Q: A glutamate juts from a helix of the target, an ATP-binding protein from Actinomycetota, in a site that mixes acidic and hydrophobic side chains.

The target sequence is: MTHSHIAFSRSITVQPDTSQLYEVRRFVESVAADATLDSERTFDLMVAVSEACANAVEHSGSPGLPVKVKAACRGGRLVIQICDYGGFRLPSTANGFQRDHRGLGLPLMVALMDEVRIAKLSGGGTKVTLSVKLPAPALC

The starting binder, a nanobody, is: QVQLQESGGGLVQAGGSLRLSCAVSGIIVSDYRMYWYRQAPGKQRELVAIIFRDGRTFYADSAKGRFTISRDNTKNTVYLQMDNLKPEDTAVYYCNARRGDDEYWGQGTQVTVSS

The predicted pose of the binder on its target:
Amino acid sequence: MTHSHIAFSRSITVQPDTSQLYEVRRFVESVAADATLDSERTFDLMVAVSEACANAVEHSGSPGLPVKVKAACRGGRLVIQICDYGGFRLPSTANGFQRDHRGLGLPLMVALMDEVRIAKLSGGGTKVTLSVKLPAPALC
Amino acid sequence: QVQLQESGGGLVQAGGSLRLSCAVSGIIVSDYRMYWYRQAPGKQRELVAIIFRDGRTFYADSAKGRFTISRDNTKNTVYLQMDNLKPEDTAVYYCNARRGDDEYWGQGTQVTVSS
């Protein structure tokens, strides 16, 4: 008799500052464990989520605009979505512009994940979707 | 049984070069994803470079264009060629191997870049 495979969906909302990245890490570690990812894939996911969250913090512009991290386990995949809702950014350097996809994170996310999607939200902000396949047999 | 032994660190002037080696025994390096990390005093350990099992490479922005990770399967050894070194590259450099739930770390080698 096998244990039932349970789809789940959970989320956490954090303020866009570096002190909150620890809370996101704990959330993702918990979700990865429940999805039975091995250590290598859990590390890959943690790296990709960390990069996406760092980008979200940079793009939020103003303190107090939250970052939402959603996790869903279904269809044999663990899917993490990182949403920031900043539509306006204050300049941080002489050039004043930091591209969403220029950092070290996008190539690394693509190298580590089974799927990466990036979308602009209609009210401003960015949604990054990260997906990893679960080991067979999939628990969700 | 599994050992990752880093070597090649030392003191070098800014603008200089070093080649780090990670000699591996007990596993076959081409079966593992191989990493270089570094940790400066008072800072968190940070990724420097990856060589994947299929030979693709990845570099952190701080290393891109200056550092090269490579692998010699006949010597079961991973290298980090570091060129145009800067004082901010001063750190202990660690070799790391991962495959599934297997993970191994070396003891580290000190790199010190003087201005």

How do they meet?

A: All structures and binding effects here are computed, so they are plausible estimates rather than measurements. Numbering is sequential along each chain, not by an antibody scheme. That glutamate, target Glu40, meets all three of the binder's CDR loops. Nearby lies target Phe43, and another helix offers Pro107, Leu108, Ala111 and Leu112.

Q: Binder Tyr35 in CDR1 rests against target Phe43, and Arg53 in CDR2 forms a salt bridge with target Glu40. What does Y35R/R53Y do?

A: Computed binding goes down, and no reliable pose emerges. Putting charge beside a phenyl ring while removing a salt bridge may be costly. The starting nanobody remains the working design.

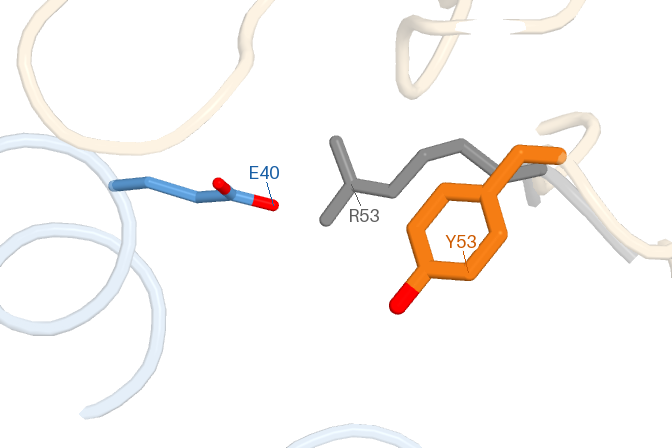
R53Y is overlaid on the earlier pose, with the old side chain gray, the new one orange and target Glu40 blue. Dashes in these pictures mark polar contacts in a single prediction; some don't hold up in repeat predictions, and the text doesn't count them.

Q: What about R33E/F58W/D101E? Binder Arg33 pairs with target Glu40 and Asp44, Phe58 lies on target Pro107 and Leu108, and Asp101 touches target Asp38 and hydrogen-bonds to the Ser39 backbone.

A: The predicted effect is negative. The candidate cannot be placed with confidence, but a glutamate facing the target's acids would plausibly be repelled.

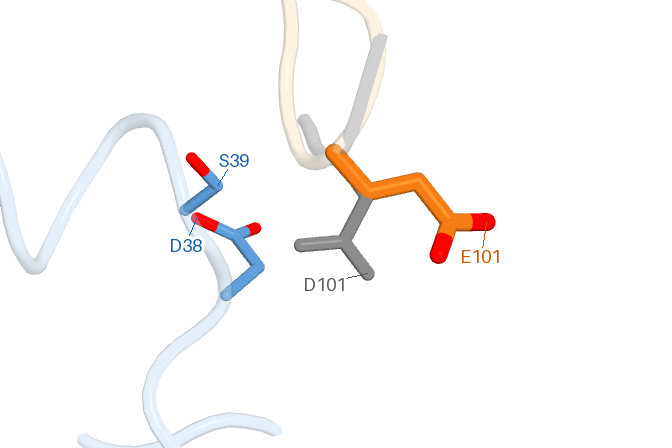
D101E is overlaid on the earlier pose near target Asp38 and Ser39.

Q: R33N/F52I/G100S changes that arginine too. Binder Phe52 covers target Ala111 and Leu112, while Gly100 in CDR3 hydrogen-bonds through its backbone to target Glu40. How does it fare?

A: It is expected to reduce affinity. Its contacts are uncertain, though asparagine cannot preserve the salt bridges of binder Arg33.

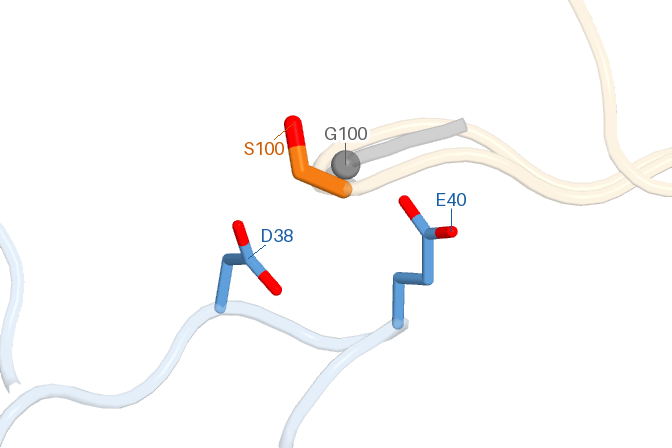
G100S appears on the earlier pose beside target Asp38 and Glu40.

Q: And R33H/Y35M, at the binder's CDR1 contacts with target Glu40, Asp44 and Phe43?

A: The pair is predicted to impair binding, with no dependable pose. Histidine is shorter than arginine and mostly neutral, so it probably pairs poorly with the acids.

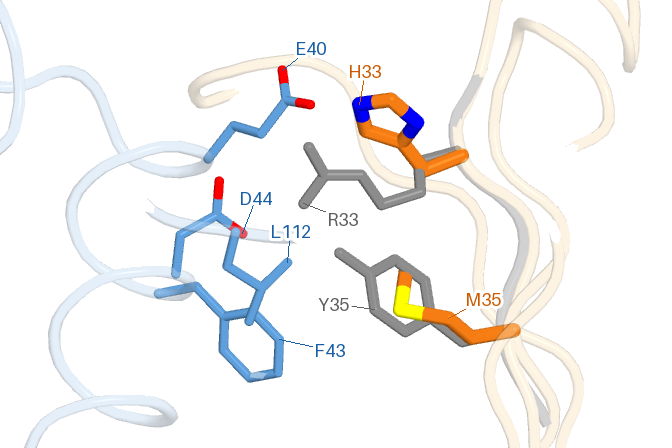
R33H/Y35M is laid onto the earlier pose with target Glu40, Phe43, Asp44 and Leu112.

Q: Binder Arg56 only grazes target Ala111, as Arg99 does target Glu40. What happens with R56I/R99K/G100N, which also replaces the backbone-bonded glycine?

A: Computed binding falls, and the placement is unresolved. Since both arginines are peripheral, the glycine is a reasonable suspect, though its replacement is not isolated.

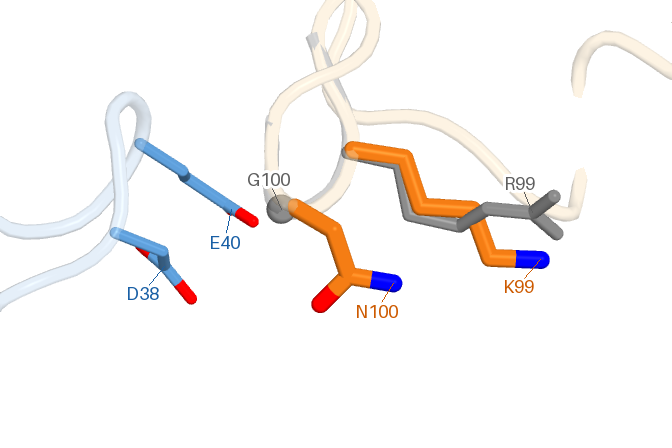
G100N/R99K is shown on the earlier pose near target Asp38 and Glu40.

Q: I50V/G100H changes that glycine along with binder Ile50, which lightly brushes target Leu108. What follows?

A: This candidate is predicted to be damaging. No trustworthy pose results; a histidine ring might keep the loop from approaching target Glu40.

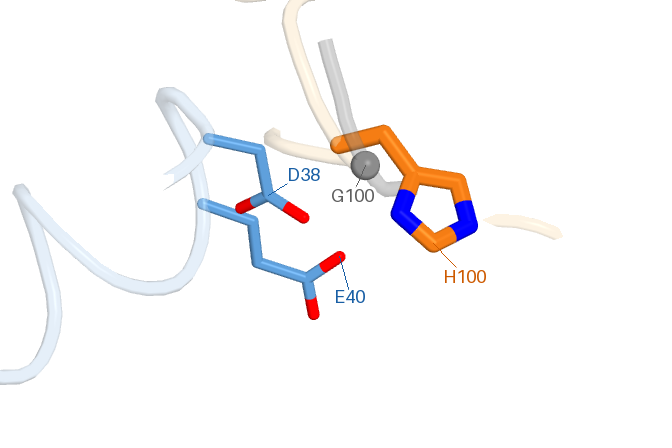
G100H is shown with target Asp38 and Glu40.

Q: How about F52H/G100S, altering the binder's ring over target Ala111 and Leu112 and its glycine at target Glu40?

A: The predicted effect is negative, with no clear binding geometry. Even serine may be too much at position 100, or polar histidine may suit the hydrophobic patch poorly.

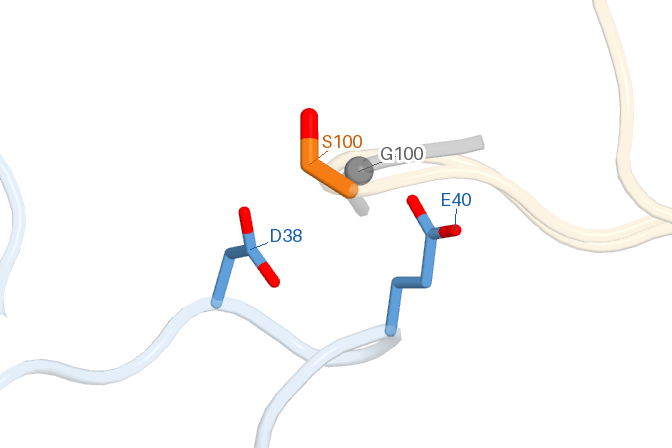
G100S is superimposed on the earlier pose by target Asp38 and Glu40.

Q: R99Y/D101Y replaces the binder's faint contact with target Glu40 and its hold on target Asp38 and Ser39. What is the result?

A: Affinity is expected to drop. The new contacts are unknown, but a bulky tyrosine seems unlikely to reproduce aspartate's hydrogen bond to the target backbone.

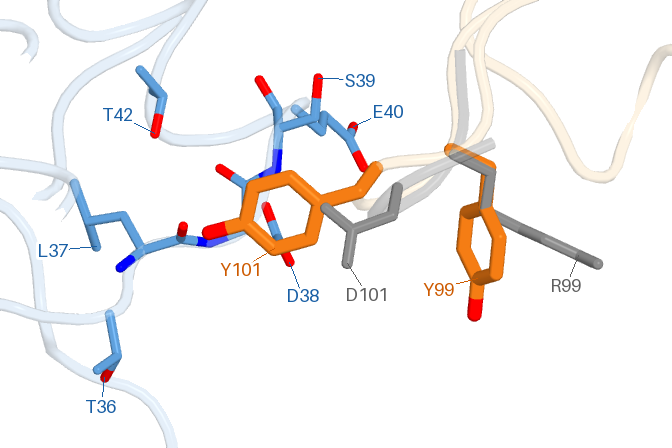
D101Y/R99Y is overlaid on the earlier pose with target Thr36, Leu37, Asp38, Ser39, Glu40 and Thr42.

Q: Binder Arg98 hydrogen-bonds to target Ser39 and leans on Phe43. What if it changes in F58W/R98L/R99Y, along with the ring on target Pro107 and Leu108?

A: Computed binding goes down, leaving no credible pose. Tryptophan may crowd that helix, and branched leucine may fit poorly where a flexible chain lay.

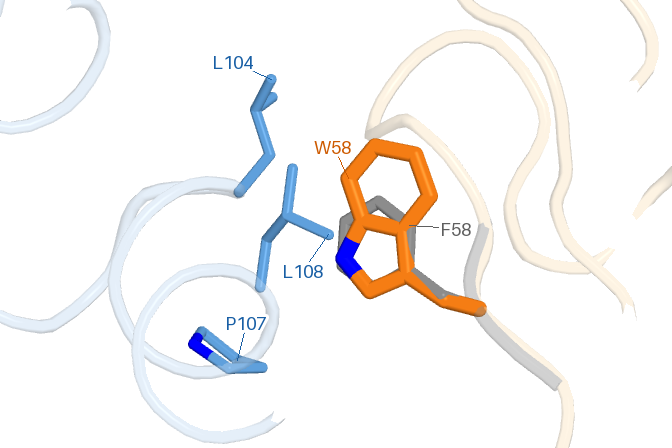
F58W is laid onto the earlier pose near target Leu104, Pro107 and Leu108.

Q: And F52L/R98F/R99N, where the old residues touch target Ala111, Leu112, Ser39, Phe43 and, faintly, Glu40?

A: It is predicted to impair binding. Without a firm pose the cause is unclear, though a rigid ring could be awkward at binder position 98.

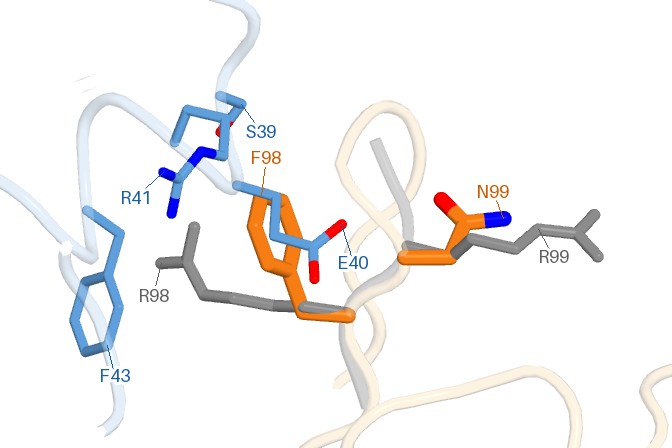
R98F/R99N appears on the earlier pose with target Ser39, Glu40, Arg41 and Phe43.

Q: R98L/G100K alters the CDR3 contacts with target Ser39, Phe43 and Glu40. Does moving the positive charge matter?

A: The combination is predicted to be damaging, and its position is uncertain. Lysine might attract the target's acids, but apparently not enough to offset what is lost. The working design is still the starting sequence.

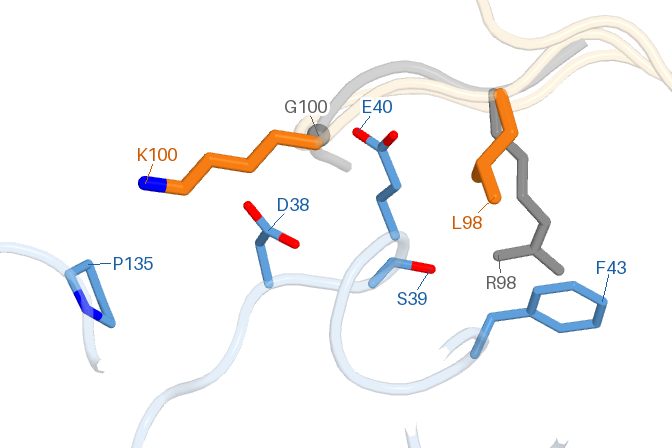
G100K/R98L is overlaid on the earlier pose with target Asp38, Ser39, Glu40, Phe43 and Pro135.

Q: What of F58M/R98P/R99K, which mainly affects contacts with target Pro107, Leu108, Ser39 and Phe43?

A: Lower affinity is expected, again without a reliable pose. Proline could distort the base of CDR3, and methionine lacks the flat face of binder Phe58.

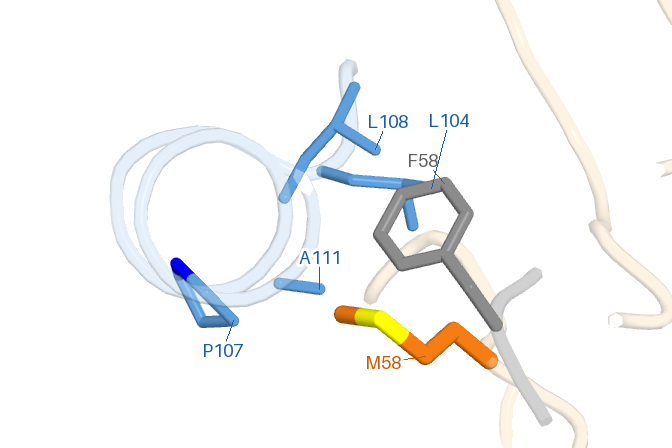
F58M is shown with target Leu104, Pro107, Leu108 and Ala111.

Q: Binder Tyr59 in CDR2 has no lasting target contact, while Arg98 meets target Ser39 and Phe43. How does Y59G/R98M do?

A: Computed binding goes up sharply, and this becomes the working design. Met98 packs against target Glu40, and Gly59 just reaches target Leu104. Binder Phe58 gains contact with target Ala111, and Asp101 adds a hydrogen bond to target Ser39. Slender, uncharged methionine may let the interface settle closer, or glycine may relax CDR2; neither can be credited alone.

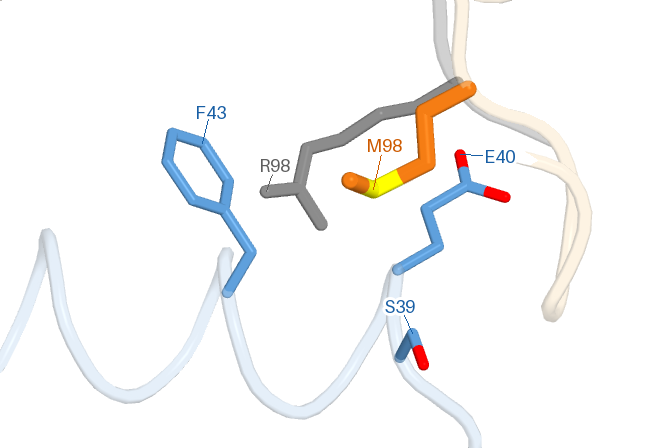
R98M is shown beside target Ser39, Glu40 and Phe43.

Q: Binder Met98 and Gly100 now both touch target Glu40. What does M98L/G100R bring?

A: The predicted effect is strongly negative, and no convincing pose remains. Branching at 98, bulk at 100, or both may disrupt the loop's fit.

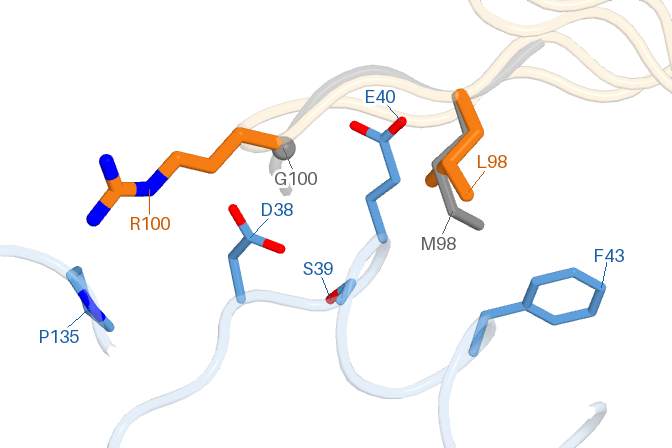
G100R/M98L is laid onto the earlier pose with target Asp38, Ser39, Glu40, Phe43 and Pro135.

Q: And Y35L/M98Q/D101H? In the working design, Tyr35 contacts target Phe43, Met98 target Glu40, and Asp101 target Asp38 and Ser39.

A: It is expected to reduce affinity, so it is not kept. Leu35 has no stable contact, Gln98 lies against target Phe43, and His101 still touches target Asp38 but loses the hydrogen bonds to Ser39. That loss is a plausible cause.

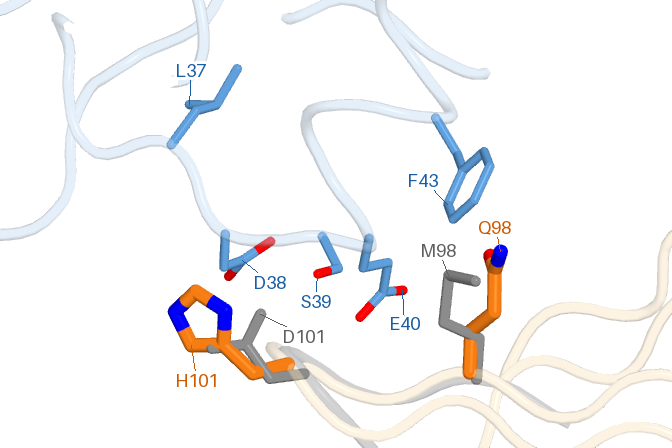
D101H/M98Q is shown with target Leu37, Asp38, Ser39, Glu40 and Phe43.

Q: Binder Ile28 makes no steady contact, Tyr35 sits on target Phe43, and Phe52 covers target Ala111 and Leu112. What about I28T/Y35L/F52L?

A: This candidate is predicted to improve binding and becomes the working design. Thr28 stays out of steady contact, Leu35 packs against target Phe43, and Leu52 only skims target Ala111 and Leu112. These contacts do not explain the gain. Both leucines also appear in losing candidates, so the accompanying replacements probably matter.

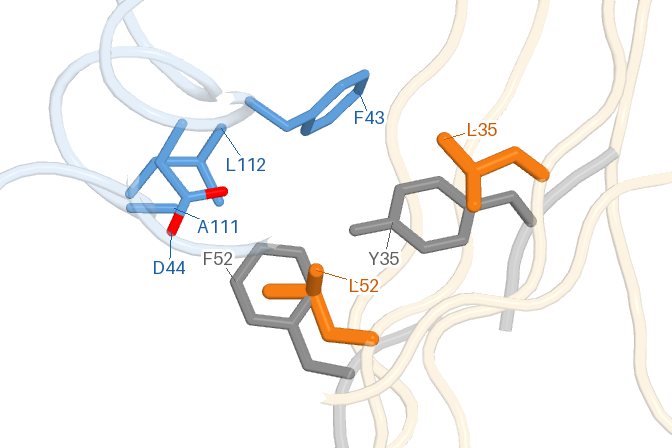
F52L/Y35L is shown with target Phe43, Asp44, Ala111 and Leu112.

Q: Which design comes out best overall?

A: The one carrying I28T/Y35L/F52L/Y59G/R98M. Its computed binding is far better than the start's, and its modelled interface is moderately confident.

Its sequence is: QVQLQESGGGLVQAGGSLRLSCAVSGITVSDYRMLWYRQAPGKQRELVAIILRDGRTFGADSAKGRFTISRDNTKNTVYLQMDNLKPEDTAVYYCNAMRGDDEYWGQGTQVTVSS

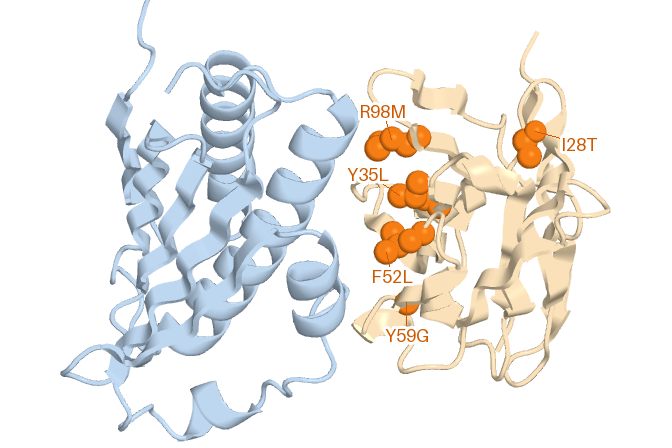
The whole final complex shows the target in pale blue, the binder in pale orange and side chains that differ from the start as orange spheres.

Q: What does this target want from a binder?

A: The predictions favor surrounding target Glu40, with salt bridges from binder Arg33 and Arg53 and backbone hydrogen bonds from Gly100. Arg33 also reaches target Asp44, and the short acidic side chain of binder Asp101 holds target Ser39.

They also favor hydrophobic cover: binder Leu35 and flexible Met98 on target Phe43, Phe58 across target Pro107, Leu108 and Ala111, and Ile50 on target Leu108. In the binder's framework, Leu47 meets target Leu104, and Asp61 bonds backbone to backbone with target Gly103.

They argue against any side chain at binder position 100, replacing Arg33, Phe58 or Asp101, and leucine or a ring at 98. Every candidate with such a change loses, although each carries other replacements too, so these are patterns rather than isolated effects.